Q: The site features a glutamate on a short helix, just past a cluster of cysteines. It belongs to a DUF6891 domain-containing protein from Aspergillus, and the binder is an antibody Fv, numbered sequentially along each chain.

Target: MVAVQSRFIMNASNVNDITQDARLRVRMGLYSRAAILQQLVDIYELPEHGTTVVQQLIQSLWNQQREEESTWPDQPTDVEKLQAAFSRLEDEDRIICRMDYTCCQTCGDAEIGGEANESHTGYCFFHRQDTEAAVRGGGLSLRYSDLEEDSKDESLVHIGRKIAARRREEGLTVDWNGDPRKTIELYPFQWRVRLGRS

Starting Fv: VH: QVQLVQSGAEVKKPGASVKVSCKGSGYSLGSYSLHWVRQAPGQRLEWIGEIRTEFDTLKYNQKFKGRVTLTVDISASTAYMELSSLRSEDTAVYYCARWNHHIPKMIWGQGTLVTVSS VL: DVVMTQSPLSLPVTPGEPASISCRSSQSLQGRRGKNLVNWYLQKPGQSPQLLIYGASLRASGVPDRFSGSGSGTDFTLKISRVEAEDVGVYYCMQFLGSQRTFGQGTKVEIK

Structure prediction before any mutation:
Amino acid sequence: MVAVQSRFIMNASNVNDITQDARLRVRMGLYSRAAILQQLVDIYELPEHGTTVVQQLIQSLWNQQREEESTWPDQPTDVEKLQAAFSRLEDEDRIICRMDYTCCQTCGDAEIGGEANESHTGYCFFHRQDTEAAVRGGGLSLRYSDLEEDSKDESLVHIGRKIAARRREEGLTVDWNGDPRKTIELYPFQWRVRLGRS
Amino acid sequence: QVQLVQSGAEVKKPGASVKVSCKGSGYSLGSYSLHWVRQAPGQRLEWIGEIRTEFDTLKYNQKFKGRVTLTVDISASTAYMELSSLRSEDTAVYYCARWNHHIPKMIWGQGTLVTVSS
Amino acid sequence: DVVMTQSPLSLPVTPGEPASISCRSSQSLQGRRGKNLVNWYLQKPGQSPQLLIYGASLRASGVPDRFSGSGSGTDFTLKISRVEAEDVGVYYCMQFLGSQRTFGQGTKVEIK
């Protein structure tokens, strides 16, 4: 099949969208500059000449983020507290925990069960859209379930209570009324992740 | 545009092993899943397995358990599928595919024909 | 072992007319929170497969709106509202319940 090269033209509207997405991905702190570039290539179908421009944009945003990091308090970030709670849930409660897991709830629910073994009792994750909201200051939504074929409310509540308890133990603010049909909300939640070397 | 480039066609005898490579143009294979799928002549697609280095995930189709090994060399951006104890029914085109967990999109290699004959 | 059964296996079509492909699983593919764990793929002649529909009903990026998916539990349908010449090829459903992946037999769509 002959590849049809799309006509991508850098203009004010496209540049603004790409810049906001690049800033968001740098602020996530989860990916290398090369990985961020590849994500933007995939999203915007960038031609080769556009990749050089976007690569330079990412580098500039990366440098700005590093300067901002130097101003952060010498205390655990909310993300570090979350990671500690996730480790406890996996080690002690046998609950699978994943950060920035898939694009949405449907994909996350489909895939995360394939990572379970017989000792696992449930799972907890937030997906890319949840991460984006948290980076923008909107709090963090946690998705959870047991691993039963036909889930009962009591089992789902049991999993949710363990998740909420581990979060509170690490000093995170948890908003959840015990309803297994509702997500567990962390708010306020300040998304701060220091960039890696690459 | 991301491309997956696979190694060339192979002819093997029964009982031998084959190792097919799959090289990506990106450097984030650890951020994606690499799937292997085969298609024997005139047959349906058949899933072989998945490797995702970010979570140390290795899944194999039970049909191939014990005969297939999936690996990734992240520094070389290359995934490998090794199939041992080859039989004539293993004759197929072997595809690698990269699944993007954040954008439900799968890109595929061009395929590698493996022929097993005495 | 989840078995995926497609119908029909061969589907000659006239351009401009609708087409419908059925996929039935040997067990429910309804996952957590009511999600249906089925994808649809098209393999055009001489090409690698491509994703059309994920999660039973969601179109992948760049897939024309003449393609739609529906169904739940064990019965799933892919519809093409107006078949075009470029739609020829073999269509596969695939289940992804749990840790295994199983394709249907394929449905070959070709112009009459």

How are the variants judged?

A: Both the structures and the effects on binding are computed, not measured. Each variant is compared with the template, the best design so far.

Q: What does heavy His101Gly/light Tyr54Lys/light Ser99Asp do?

A: It is predicted to impair binding severely. In the template, heavy His101 in CDR-H3 hydrogen-bonds to target Glu111 and the Cys103 backbone, light Tyr54 rests against target Cys107, and light Ser99 has no steady partner. The variant cannot be placed reliably, and no single replacement can be blamed.

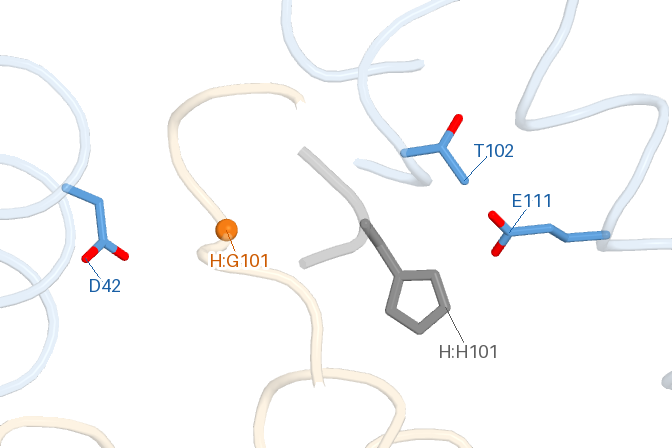
Heavy His101Gly is overlaid on the template's pose near target Asp42, Thr102 and Glu111, with the old residue gray, the new orange and the target blue. Throughout, dashed lines are the polar contacts of just the one model drawn; the text counts only contacts that most of the models share.

Q: And light Leu37Phe, in CDR-L1?

A: This too is predicted to impair binding greatly. Leucine sits against target Ala110. A phenyl ring may be too bulky there, though the model gives no dependable pose to confirm it.

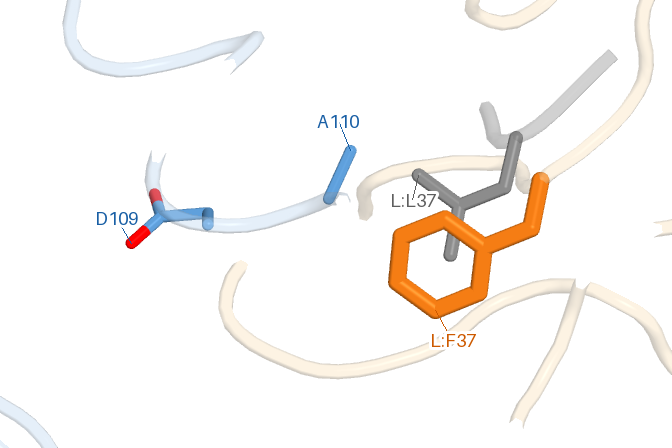
Light Leu37Phe appears beside target Asp109 and Ala110.

Q: What about light Arg32Leu, in the same loop?

A: The prediction is sharply impaired binding. Arginine lies against target Asp109, Tyr123 and Leu147 and hydrogen-bonds to the backbone from Asp146 to Glu148. Leucine's side chain cannot make those bonds, which may matter in this template, but its placement is uncertain.

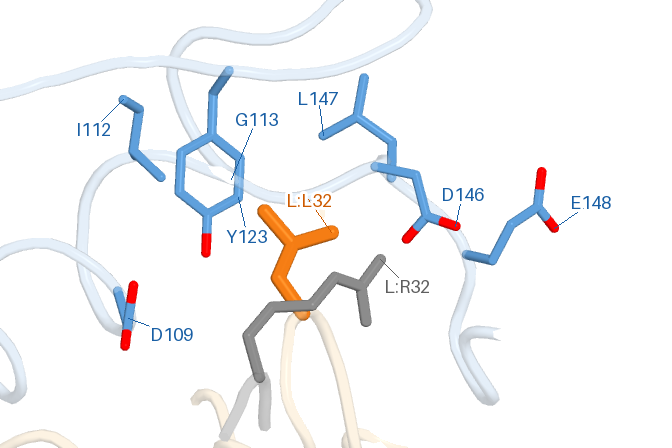
Light Arg32Leu is shown with target Asp109, Tyr123 and Asp146 to Glu148.

Q: How does heavy Phe55Arg fare in CDR-H2?

A: It is predicted to impair binding. The ring leans on target Arg98 and Tyr101. The variant's pose is unresolved, but a positive charge beside the target's arginine would plausibly be repelled.

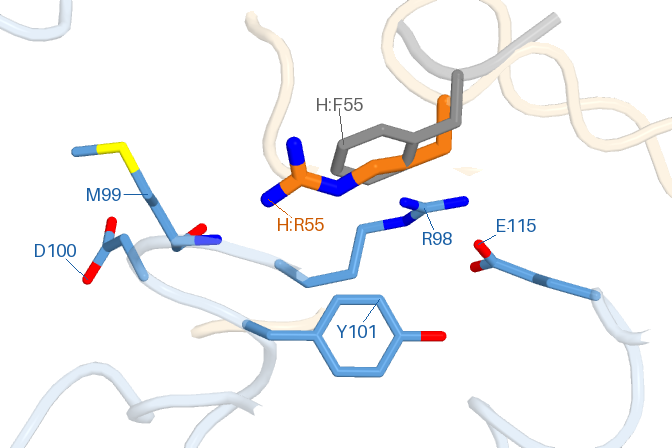
Heavy Phe55Arg is overlaid on the template's pose near target Arg98 and Tyr101.

Q: And light Gly98Ser, in CDR-L3?

A: Serine is predicted to impair binding. Glycine only grazes target Gly114, and the variant has no trustworthy pose, so the contacts leave this unexplained.

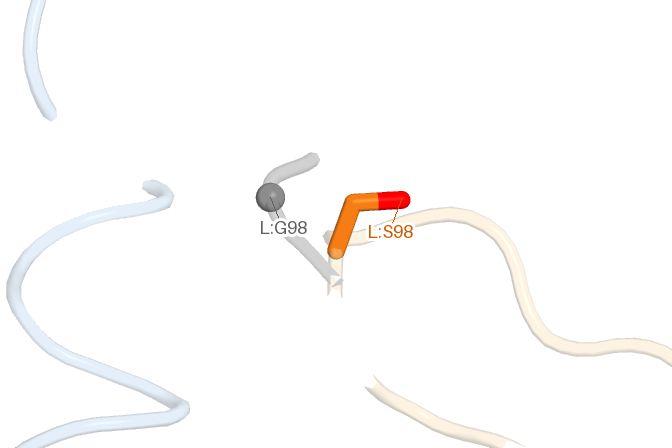
Light Gly98Ser is shown with no target residue close enough to draw.

Q: What happens with heavy His102Lys, in CDR-H3?

A: Predicted binding is badly impaired. Histidine hydrogen-bonds to the backbone of target Asp100 and nestles against Thr102 and Arg128. Lysine cannot be positioned with confidence; it may lack the shape for that bond, and its charge may sit poorly near Arg128.

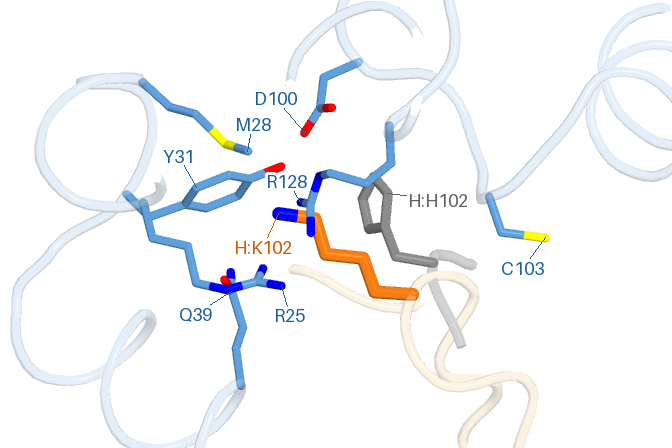
Heavy His102Lys is overlaid on the template's pose near target Asp100, Cys103 and Arg128.

Q: What about heavy Ser31Ile, in CDR-H1?

A: It is predicted to improve binding greatly, and this variant becomes the template. Serine merely brushes target Tyr31, whereas isoleucine lies along the target helix at Ala35, Gln38 and Gln39. Heavy Tyr27 also gains contacts with target Leu37, Gln38 and Val41, suggesting that the larger, nonpolar side chain helps seat the whole loop.

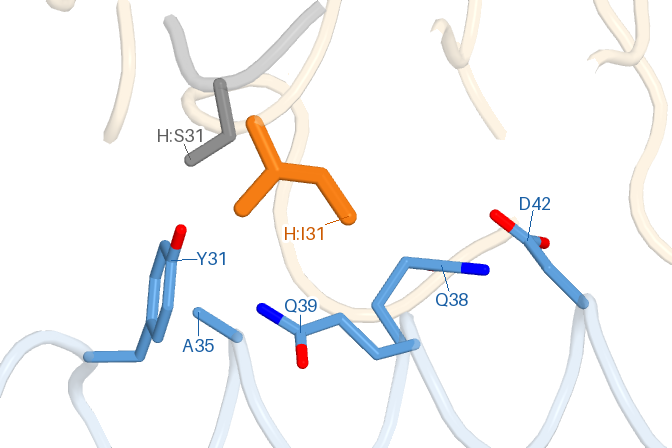
Heavy Ser31Ile appears with target Tyr31, Ala35, Gln38 and Gln39.

Q: And heavy His101Ile?

A: This replacement is predicted to impair binding severely. Histidine's hydrogen bonds to target Glu111 and the backbone of Thr102 and Cys103 disappear, and isoleucine hardly reaches the surface. Heavy Tyr27 loses contacts too. Position 101 seems to need a polar side chain.

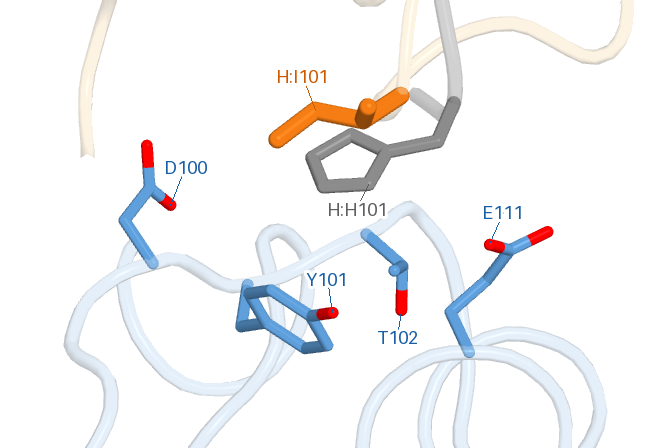
Heavy His101Ile is shown with target Tyr101, Thr102 and Glu111.

Q: What does heavy Ser28Pro/Trp99Leu/His102Phe do?

A: Together they are predicted to impair binding greatly. Proline, which has no backbone NH, loses serine's backbone bond to target Gln38. Leucine gives up tryptophan's hydrogen bond to target Glu111, and phenylalanine keeps histidine's packing but not its bond to target Asp100. Lost hydrogen bonding is a likely cause, though the contributions cannot be separated.

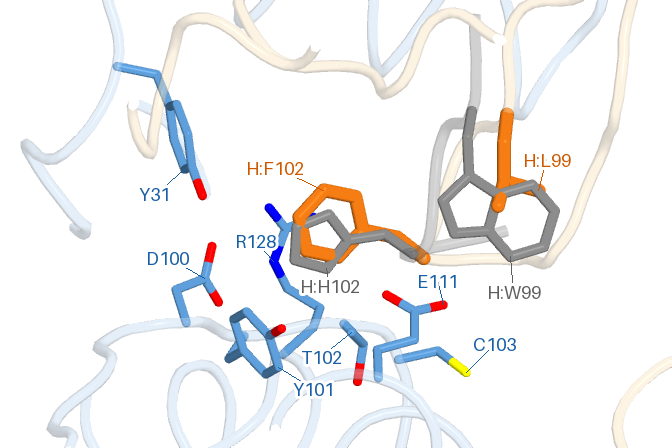
Heavy His102Phe and Trp99Leu appear with target Asp100, Thr102, Glu111 and Arg128.

Q: How about heavy Gly30Glu, in CDR-H1?

A: Glutamate is predicted to improve binding and is carried forward. Where glycine has no lasting contact, it hydrogen-bonds to target Ser32 and rests on Ala35, while heavy Glu54 gains a bond to target Tyr31. These gains apparently outweigh the bonds that heavy Trp99 and His101 lose to target Glu111 and Cys103, respectively.

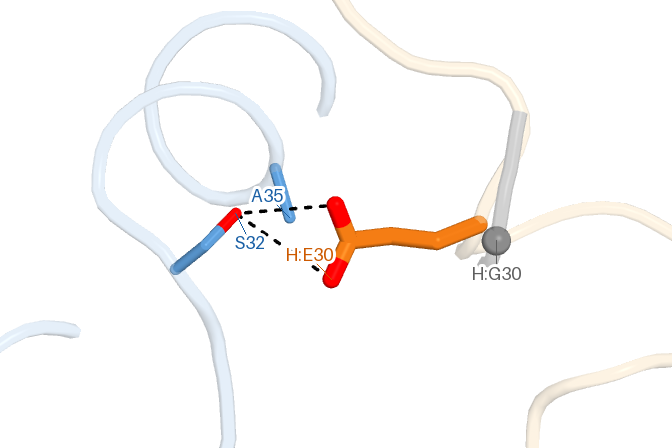
Heavy Gly30Glu is shown beside target Ser32 and Ala35.

Q: And heavy Pro104Leu/light Arg32Glu/light Lys35Gln?

A: The combination is predicted to improve binding, so all three enter the template. In CDR-H3, leucine covers target Cys103 and Cys107, where proline has no steady contact. Light Gln35 keeps lysine's contact with target Ala110 and adds a bond to the Asp109 backbone. Light Glu32 touches target Ser151, but forfeits arginine's backbone bonds and salt bridge and puts a like charge near Asp146. Elsewhere, heavy Arg52 and Trp99 pick up target Glu111. The net gain may therefore hide a cost at light position 32.

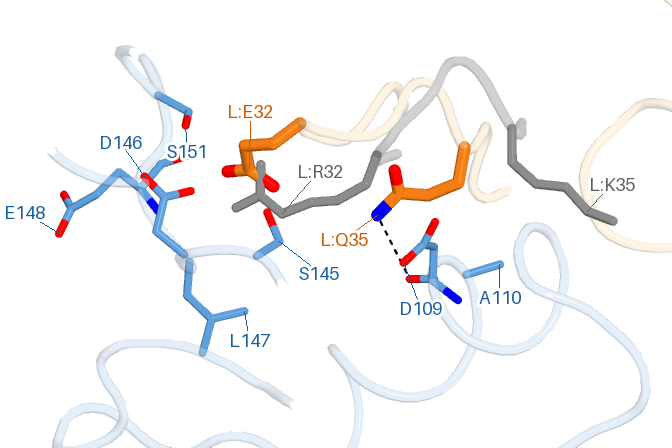
Light Arg32Glu and Lys35Gln appear with target Asp109, Ala110, Asp146 and Ser151.

Q: What about light Glu32Pro?

A: Predicted binding is essentially unchanged, and the template keeps glutamate. Proline removes the like charge near target Asp146 but only skims that stretch, including Ser151. Relief from repulsion may offset the lost packing.

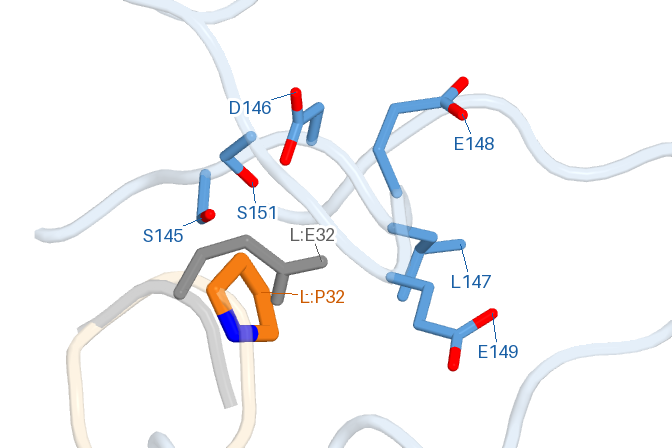
Light Glu32Pro is shown with target Ser145, Asp146, Glu148 and Ser151.

Q: And heavy Thr57Lys, in CDR-H2?

A: It makes little predicted difference and is not kept. Threonine scarcely meets target Glu115, while lysine brings its charge near target Arg98. Neither appears to offer a useful contact.

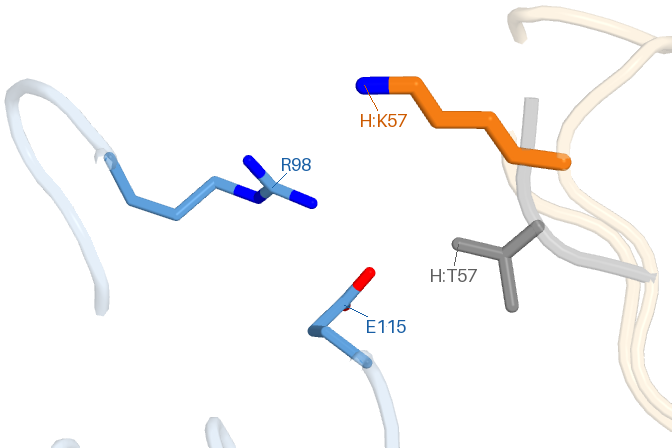
Heavy Thr57Lys appears near target Arg98 and Glu115.

Q: What does the reversal, heavy Leu104Pro, do?

A: Restoring proline is predicted to impair binding, so leucine stays. Proline reaches target Cys103 but not Cys107, and the salt bridges from heavy Arg52 to target Glu111 and from heavy Lys105 to target Glu45 are lost. This isolates leucine as a contributor within the earlier combination, probably through fuller nonpolar coverage of the cysteines.

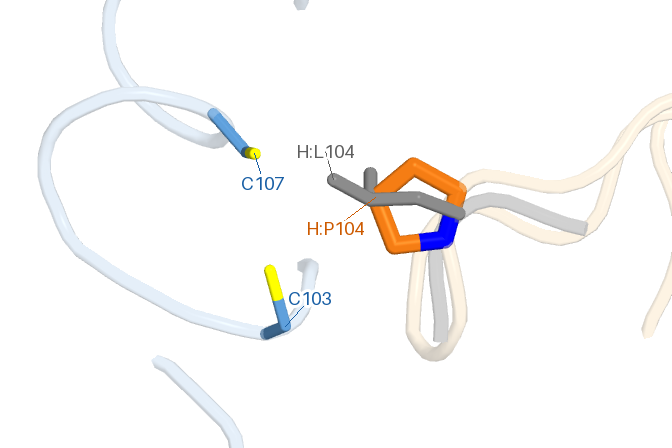
Heavy Leu104Pro is shown with target Cys103 and Cys107.

Q: How does heavy His101Asn fare?

A: Binding is predicted to stay about level, and histidine remains. Asparagine keeps the hydrogen bond to target Glu111 and the backbone pairing with Cys103, despite less packing. Set beside the isoleucine result, this suggests that hydrogen bonding matters more here than the ring.

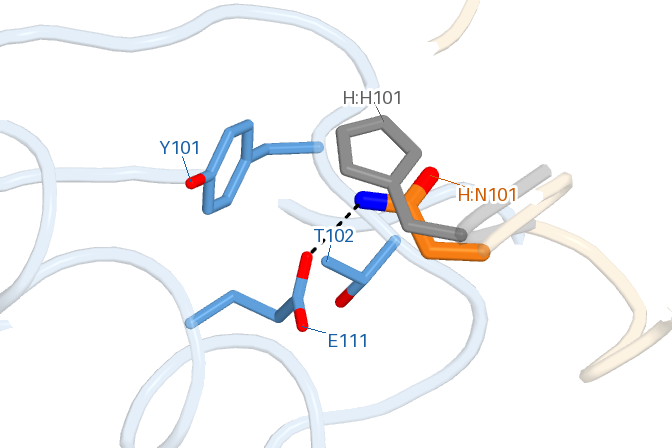
Heavy His101Asn appears with target Tyr101, Thr102 and Glu111.

Q: And heavy Arg98Lys, at the base of CDR-H3?

A: No appreciable change is predicted, and the template stands. Arginine forms a salt bridge with target Asp42, while lysine finds no steady partner. The bridge may be dispensable because heavy Tyr32 and Asn100 also bond to Asp42.

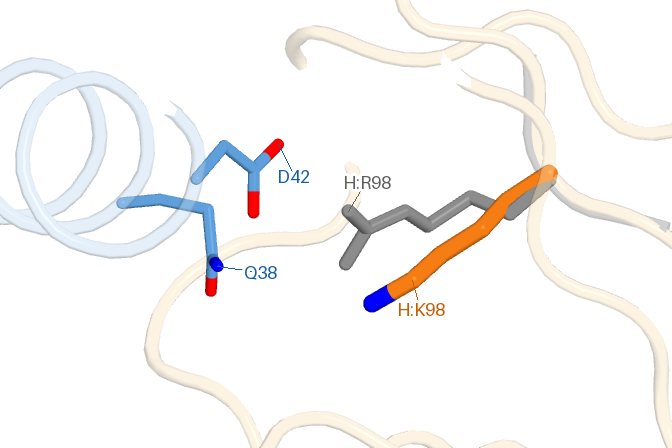
Heavy Arg98Lys is shown near target Gln38 and Asp42.

Q: Which design ranks best overall?

A: The one carrying heavy Gly30Glu/Ser31Ile/Pro104Leu and light Arg32Glu/Lys35Gln. It is predicted to bind far better than the start, with a confidently modelled interface.

Its sequence: VH: QVQLVQSGAEVKKPGASVKVSCKGSGYSLEIYSLHWVRQAPGQRLEWIGEIRTEFDTLKYNQKFKGRVTLTVDISASTAYMELSSLRSEDTAVYYCARWNHHILKMIWGQGTLVTVSS VL: DVVMTQSPLSLPVTPGEPASISCRSSQSLQGERGQNLVNWYLQKPGQSPQLLIYGASLRASGVPDRFSGSGSGTDFTLKISRVEAEDVGVYYCMQFLGSQRTFGQGTKVEIK

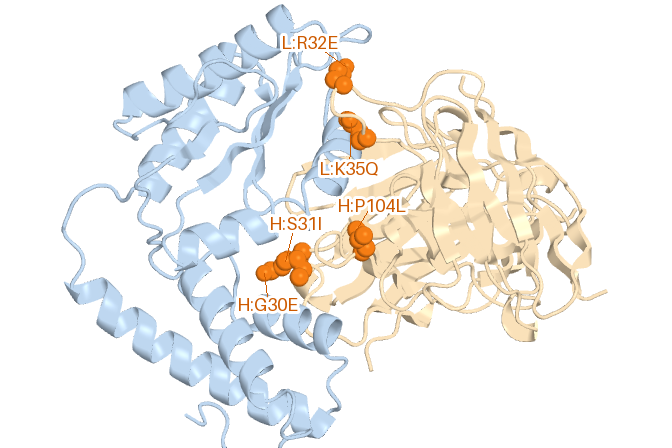
The whole complex shows the target in pale blue and the binder in pale orange, with side chains that differ from the start as orange spheres.

Q: What does this target want from a binder?

A: The predictions favor nonpolar bulk at heavy 31, against target Tyr31 and Gln39, and at heavy 104, over the cysteines, plus a glutamate at heavy 30 reaching target Ser32. Around target Glu111 they favor hydrogen-bond donors, notably histidine or asparagine at heavy 101. They also favor keeping heavy His102 and Phe55, and light Leu37 and Gly98.

They disfavor a nonpolar side chain at heavy 101, a positive charge at heavy 55 or 102 beside the target's arginines, and a bulky ring at light 37. Light 32 seems to depend on context: leucine in place of arginine is costly at the start, yet glutamate and proline rank alike later. Heavy 57 and 98 each tolerate lysine, with no predicted gain.